# Mutating a nanobody against an AlpA family regulator

The target is an AlpA family transcriptional regulator from Pseudomonadota: MQSQPVTLIRRVELQRRVGLSKSAIYDRLDPKSTRHDPSFPRPVSLGGGRAVGFLEHEVDAYIAALVEASRAAA

The starting binder is a 113-residue nanobody: QVQLQESGGGLVQPGGSLRLSCAASGTDISISILGWYRQAPGKERELVASIYGDGLTLYAESVEGRFTISRDNVKNTLYLQMNSLKPEDTAMYYCRDFTTRSWGQGTQVTVSS

Predicted starting complex, target first:
């Protein structure tokens, strides 16, 4: 309870933060896609149903890695 | 507990090569975003290379064409092959797991005649 807070965000917010379309996100998540990325933030089931969320800290790590790389290439 | 242990640093002449290793434990690197950083005396730590779970690699302009980042998922180890080394590559080199926000302790690379 008093450890680090864990925040889940939904797919639409994930899209807004990473700047990817719905299909681009699903391509990164789909193991059969040529664009599959095992290090992309993985969905977490909400309440045991079909609804999914994404761990905010994983989304933050993905974005941080992209920002760091972009600045290094400059 | 995630632990990252670098090795393979040392003294090398200009134009030489070194291969750095970063052995990981407590995490599966195949699902992590990983990188190598370096810090020269009096300078800020800078990203040198990164690798994603899909195999995408990105390099700093200063090392592109000379350094190669790779990983061995069976050995759970990240590598940096450094060729055509220059005195300005002299630095402490660190591995980082972006996904777990973990750092190694560093290995020294010194390029000098």
């Amino acid at each position: 309870m008093q450890s680090q807070p864990v925040t889940l965000i939904r797919r639409v917010e994930l899209q807004r933060r990473v700047g990817l379309s719905k299909s681009a996100i699903y391509d990164r998540l789909d193991p059969k896609s040529t664009r599959h990325d095992p290090s992309f933030p993985r969905p977490v089931s909400l309440g045991g149903g079909r609804a999914v969320g994404f761990l905010e800290h994983e989304v933050d790590a993905y974005i941080a890695a992209l920002v760091e790389a972009s600045r290094a290439a400059a | 507990q995630v632990q990252l242990q670098e090795s393979g640093g040392g003294l090398v002449q200009p134009g030489g090569s070194l291969r750095l290793s970063c052995a990981a434990s407590g995490t599966d690197i195949s699902i992590s975003i990983l990188g190598w950083y370096r810090q020269a005396p009096g300078k800020e730590r800078e990203l040198v290379a990164s690798i994603y779970g899909d195999g995408l690699t990105l390099y700093a302009e200063s090392v592109e064409g000379r350094f190669t980042i790779s990983r061995d998922n069976v050995k759970n180890t990240l590598y940096l092959q450094m060729n055509s080394l220059k005195p300005e590559d002299t630095a402490m080199y660190y591995c980082r797991d972006f996904t777990t926000r973990s750092w190694g302790q560093g290995t020294q690379v010194t390029v000098s005649s």

The site combines a helical stretch of the target, roughly Ala61 to Ser70, with the loop residues just beyond it and a separate loop around Asp37. Numbering is sequential along each chain, without an antibody numbering scheme. Each trial mutates the best design so far, the incumbent, and is compared with it. All structures and binding changes here are a model's predictions, not experimental observations.

## Trial 1: F98M

F98M, in CDR3, is favored by the calculation and becomes the incumbent. Like the phenylalanine before it, Met98 rests against the target's Ala65, and the binder's Tyr37 now also leans on the target's Glu68. A flexible, unbranched side chain may fit this helix surface better than a rigid ring.

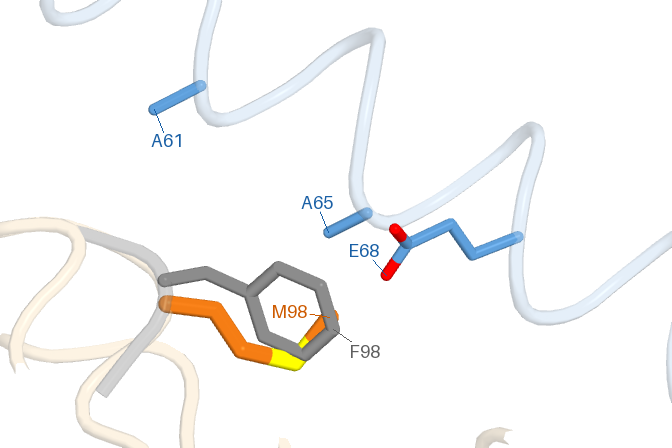
F98M by the target's Ala61, Ala65 and Glu68, with the old side chain gray, the new one orange and target residues blue. Throughout, dashed lines are the polar contacts of just the one model drawn; a bond that most other predictions lack is treated as absent in the text.

## Trial 2: T99A

T99A brings a large predicted loss. The binder's Thr99, in CDR3, only grazes the target's Ala61, yet with alanine there the model cannot place the nanobody confidently. So faint a contact does not explain the result.

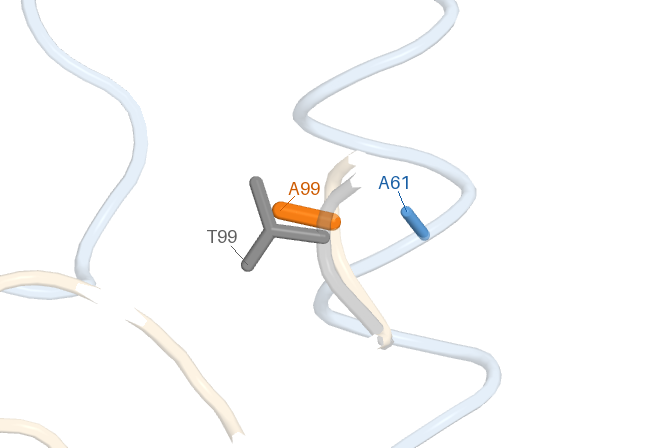
T99A beside the target's Ala61.

## Trial 3: S50E and Y52H

This CDR2 pair is strongly disfavored. Ser50 lies lightly against the target's Ala69 and Tyr52 covers its Tyr62 and Leu66, while the variant has no reliable pose. Crowding a charge against alanine could be costly, as could shrinking the aromatic cover, but the two effects cannot be separated.

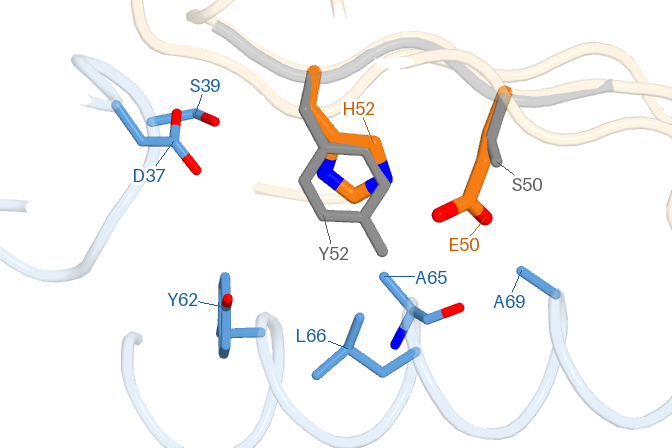
S50E and Y52H laid onto the earlier pose, near the target's Tyr62, Leu66 and Ala69.

## Trial 4: S32H and Y52I

The predicted effect of S32H with Y52I is negative. In CDR1, His32 skims the target's Ser39 just as serine does. Ile52 keeps the target's Leu66 but loses Tyr62, and the neighboring binder residue Gly53 gives up its backbone hydrogen bonds to the target's Asp37 and Ser39. The ring's reach may matter, though either mutation could be responsible.

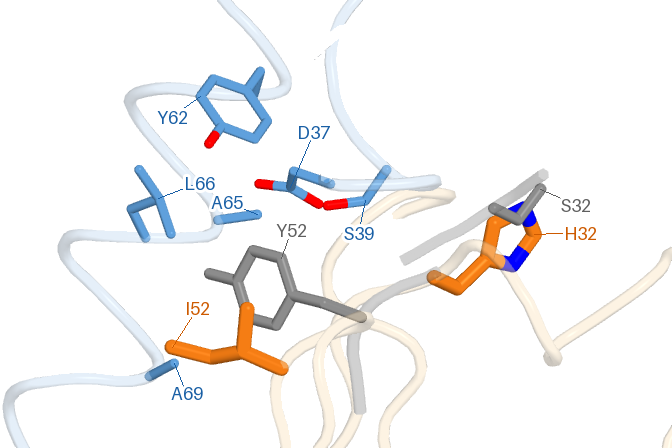
S32H and Y52I with the target's Ser39, Tyr62 and Leu66.

## Trial 5: R101V

The calculation comes down heavily against R101V. Arg101, in CDR3, hydrogen-bonds to the backbone of the target's His57. Valine's short, nonpolar side chain cannot do that, which may be why no convincing pose emerges.

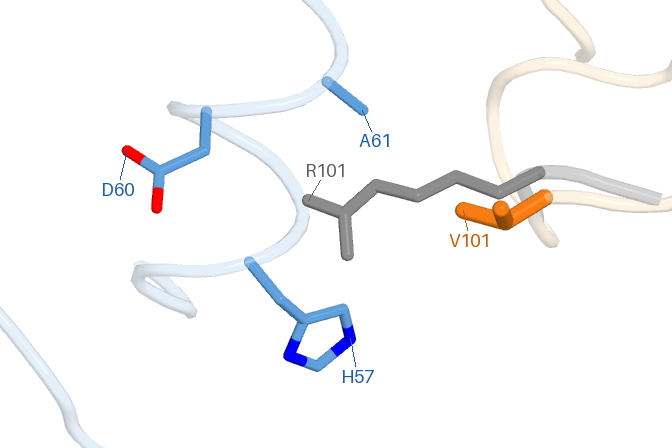
R101V laid onto the earlier pose, near the target's His57, Asp60 and Ala61.

## Trial 6: D54N

D54N gives a predicted gain and is carried forward. In CDR2, Asp54 makes a backbone hydrogen bond to the target's Asp37 but also holds a negative charge close to it. Asn54 stays in contact without the bond or the charge, so relief from repulsion is the likely benefit. Other contacts shift too: the binder's Ile33 reaches the target's Leu66, while Tyr52 slips off the target's Tyr62.

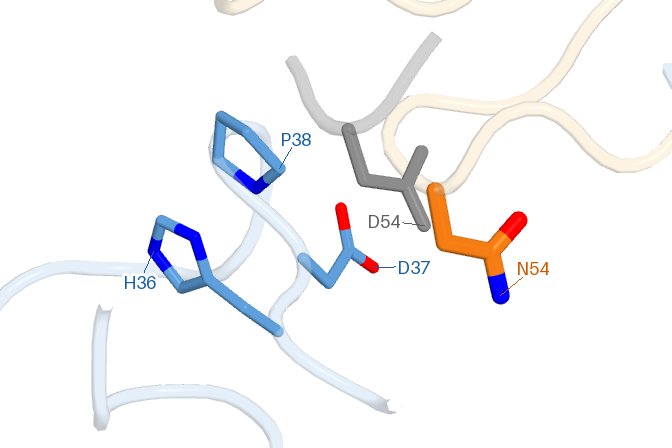
D54N next to the target's His36, Asp37 and Pro38.

## Trial 7: M98L

For M98L, the predicted loss is large. The binder's Met98 now lies across the target's Ala65, Glu68 and Ala69, and leucine leaves the complex without a dependable pose. Both residues are hydrophobic and similar in size, so leucine's branched shape may be the problem.

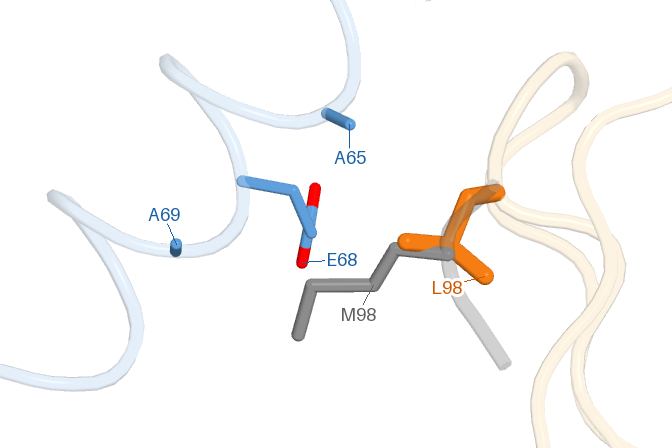
M98L against the target's Ala65, Glu68 and Ala69.

## Trial 8: I31R and L58N

Together, I31R and L58N are favored, giving a new incumbent. In CDR2, Leu58's contact with the target's Ser70 gives way to a hydrogen bond from Asn58 to the backbone of the target's Ala69. In CDR1, Ile31 brushes the target's Pro38 and Ser39, whereas Arg31 sits near the like charge of its Arg42. The hydrogen bond looks the more helpful change, but neither mutation is tested alone.

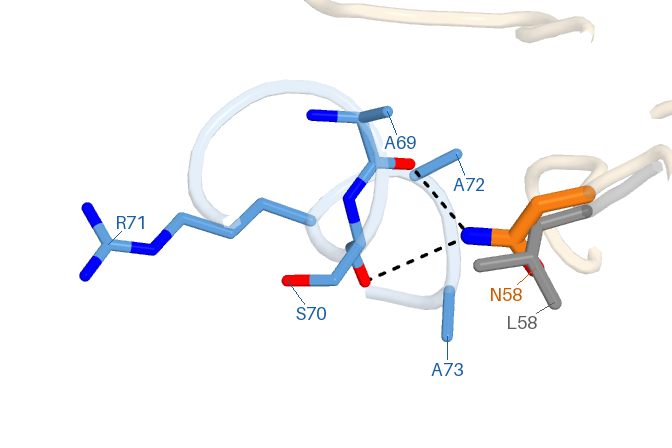
L58N alongside the target's Ala69 through Ala73.

## Trial 9: S30G

S30G is essentially neutral in the calculation, so the incumbent stays. Ser30, in CDR1, hardly meets the target's Pro38 and Ser39, and glycine keeps just a faint touch on Pro38. This side chain seems to contribute little.

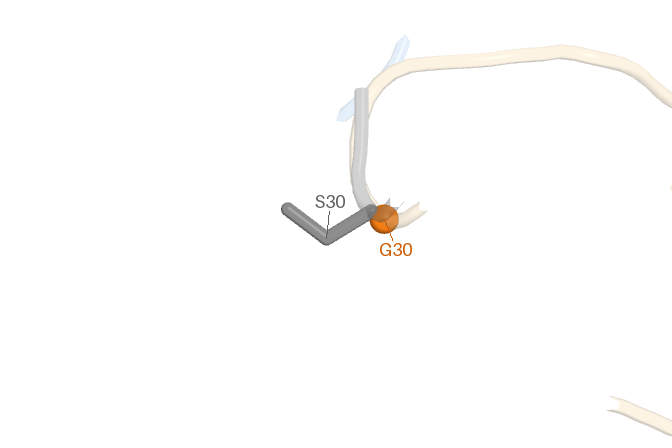
S30G, with no target residue close enough to draw.

## Trial 10: I29V and S32T

These CDR1 mutations make no clear predicted difference and are not kept. Position 29 has no lasting target contact either way, and Thr32 grazes the target's Ser39 as serine does. The binder's Arg31 gains a hydrogen bond to the backbone of the target's Pro38, while Ala60 loses its backbone bond to the target's Ala72. Such shifts may offset each other.

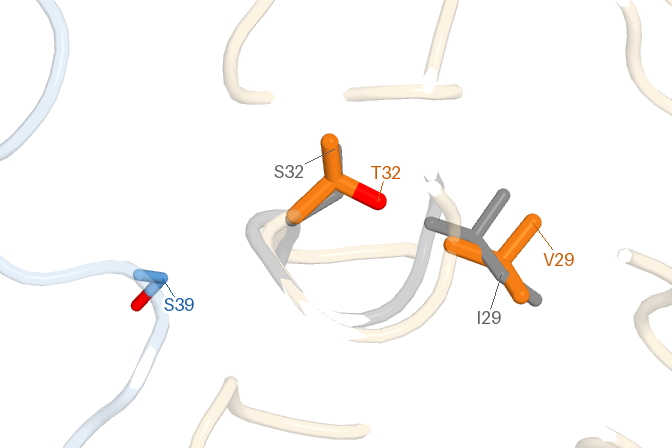
I29V and S32T, with the target's Ser39.

## Trial 11: M98Y

M98Y is disfavored by the calculation. Tyrosine reaches the same target residues as methionine, Ala65, Glu68 and Ala69, but framework contacts suffer. The binder's Tyr37 and Ala60 lose hydrogen bonds to the target's Glu68 and Ala72 respectively, and its Leu47 leaves Ala69. The bulky ring may nudge the framework away from the helix.

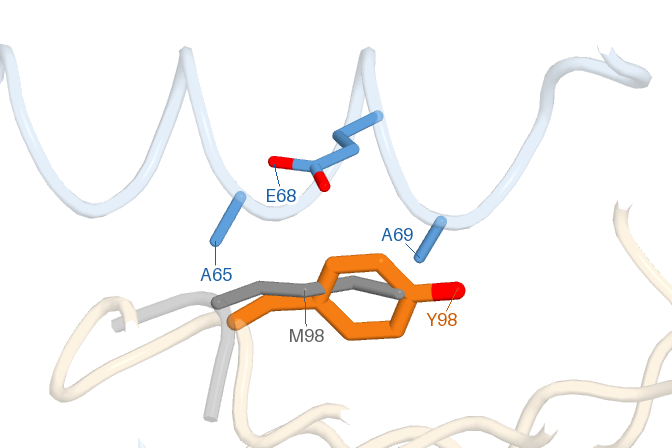
M98Y over the target's Ala65, Glu68 and Ala69.

## Trial 12: N58L and Y59M

A large predicted loss follows from this CDR2 pair. Leu58 touches the target's Ala69 but cannot replace asparagine's hydrogen bond. Tyr59 skims the target's Ala72 and Ala73, Met59 only the latter, and the binder's Ala60 loses its backbone bond to Ala72. The missing bonds plausibly matter, but the blame cannot be divided between the mutations.

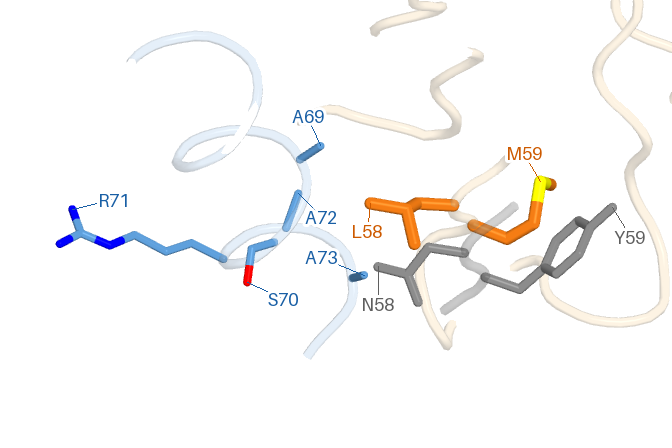
N58L and Y59M by the target's Ala69 through Ala73.

## Trial 13: R31Y and R96G

The predicted effect of R31Y with R96G is strongly negative, and the pose becomes uncertain. Replacing Arg31 removes a like charge near the target's Arg42, but replacing Arg96, in CDR3, removes a salt bridge to the target's Glu68. That bridge is the likelier cause, although this pair cannot prove it.

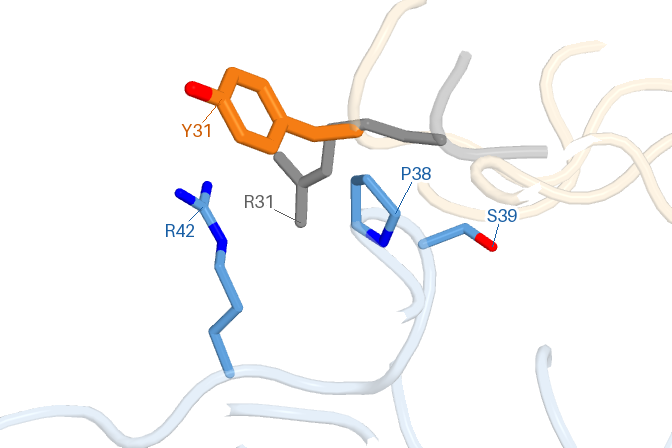
R31Y near the target's Pro38, Ser39 and Arg42.

## Trial 14: S50Y

S50Y is heavily disfavored. In the incumbent, Ser50 nestles against the target's Ala69 and hydrogen-bonds to its backbone. Tyrosine keeps the contact but loses the bond, while the binder's Leu47 and Tyr52 come off Ala69 and its Ile33 leaves the target's Leu66. The space appears to suit a small polar residue, consistent with trial 3.

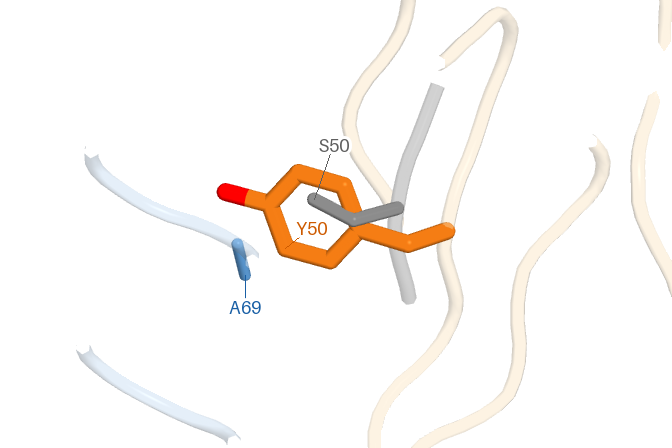
S50Y facing the target's Ala69.

## Trial 15: S30I and M98Y

Combining S30I with M98Y yields a predicted loss. The binder's Ile30 makes firmer contact with the target's Pro38 than serine does, but Tyr98 comes with the same lost framework contacts as in trial 11. The added CDR1 contact evidently does not make up for the tyrosine.

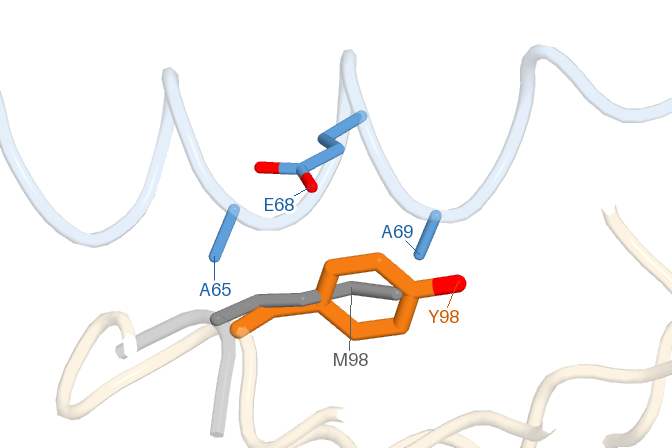
M98Y with the target's Ala65, Glu68 and Ala69.

## Trial 16: N54S

N54S leaves the prediction about level, and the binder keeps Asn54. Both residues sit at the fringe of the target's His36, Asp37 and Pro38. This supports the idea that shedding aspartate's charge matters more than having asparagine in particular.

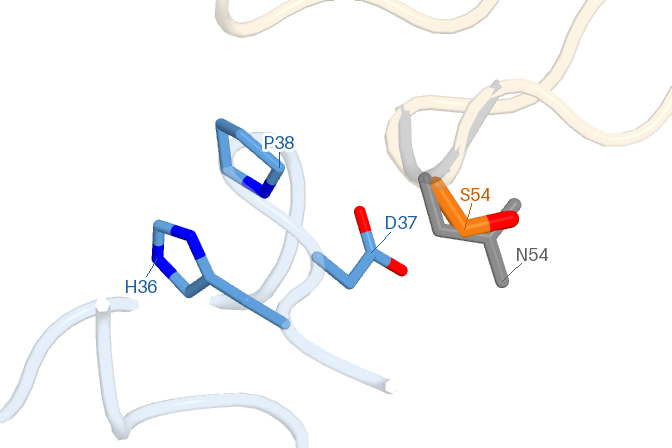
N54S beside the target's His36, Asp37 and Pro38.

## Trial 17: S32P and Y59L

The calculation strongly disfavors S32P with Y59L. The binder's position 32 still grazes the target's Ser39, and position 59 its Ala72 and Ala73, so the contacts offer little explanation. Proline might strain CDR1, or Tyr59, also replaced in trial 12, might support the nanobody's own structure.

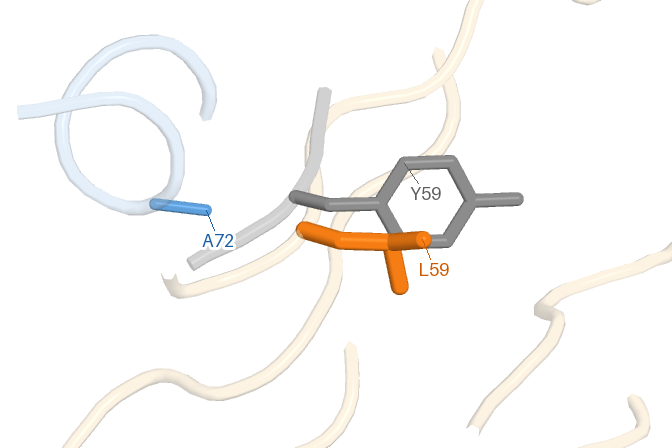
Y59L near the target's Ala72.

## Trial 18: G53H

G53H produces a large predicted loss. Gly53, in CDR2, only skirts the target's Asp37 to Ser39, whereas histidine presses against Asp37 and Pro38 and hydrogen-bonds to Asp37 and the backbone of His36. However, the binder's Ile33 loses the target's Tyr62, and Tyr52 loses its bond to the backbone of the target's Ser70. The new loop contacts may come at the expense of the fit on the helix.

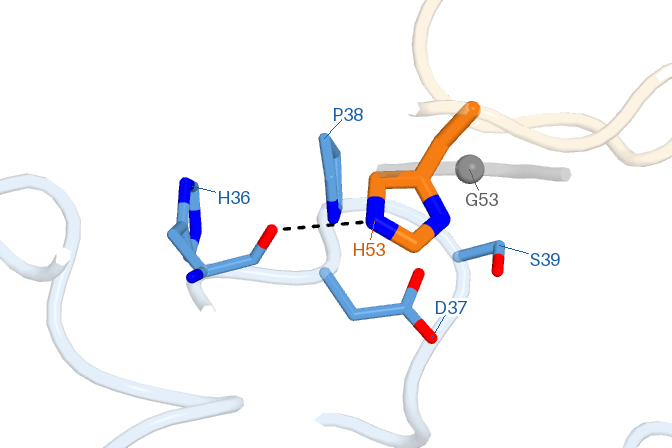
G53H against the target's His36, Asp37, Pro38 and Ser39.

## Trial 19: T99S

T99S has no appreciable predicted effect and is not adopted. The binder's Thr99 brushes the target's Ala61 and Ala65, and serine only Ala65. Since alanine fares so poorly in trial 2, the hydroxyl may matter, though that comparison uses an earlier incumbent and no target contact accounts for it.

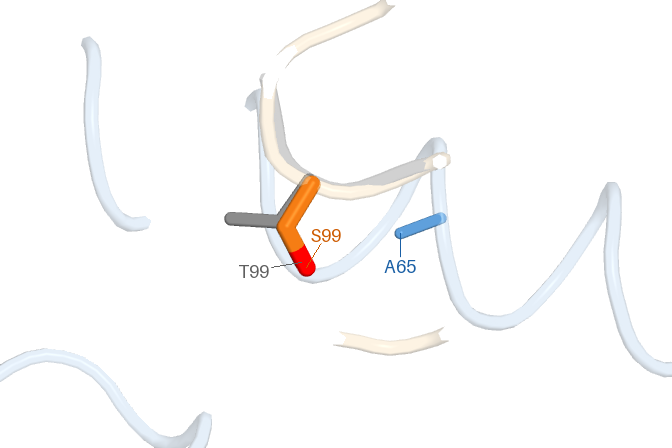
T99S next to the target's Ala65.

## The final design

The best design is the one from trial 8, carrying I31R, D54N, L58N and F98M. It has a confidently modelled interface and a large predicted gain over the start.

Its sequence is: QVQLQESGGGLVQPGGSLRLSCAASGTDISRSILGWYRQAPGKERELVASIYGNGLTNYAESVEGRFTISRDNVKNTLYLQMNSLKPEDTAMYYCRDMTTRSWGQGTQVTVSS

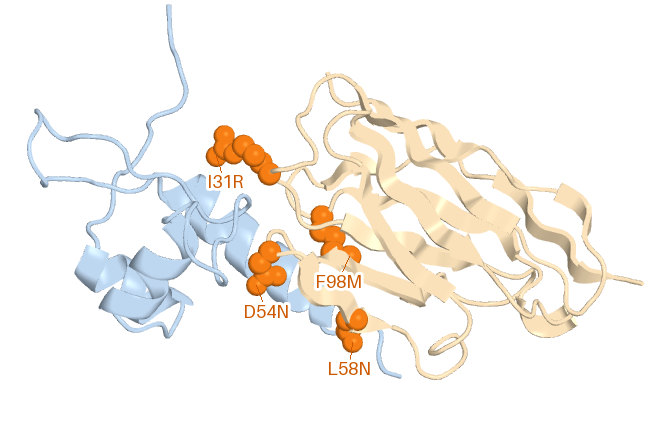
The final complex, with the target pale blue, the binder pale orange and the side chains that differ from the start as orange spheres.

## What this target wants from a binder

The predictions favor close, nonpolar cover of the target's Tyr62, Ala65, Leu66 and Ala69, supplied by the binder's Ile33, Leu47, Tyr52 and Met98. At position 98, flexible methionine is preferred to phenylalanine, tyrosine or leucine.

Polar contacts complete the modelled interface. The target's Glu68 takes a salt bridge from Arg96 and a hydrogen bond from Tyr37. Its backbone accepts further bonds, at Ala69 from small, polar Ser50 and Asn58 and at Ser70 from Tyr52, while its Ala72 pairs with the backbone of Ala60.

Near the target's Asp37, the calculations favor glycine at binder position 53 and an uncharged residue, asparagine or serine, at 54. They also support keeping Arg101, a hydroxyl at 99 and, less certainly, Tyr59, while positions 29, 30 and 32 tolerate modest changes. The things to avoid, by these predictions, are a negative charge beside the target's Asp37, bulk at binder positions 50 and 53, and new contacts that cost the existing fit along the helix.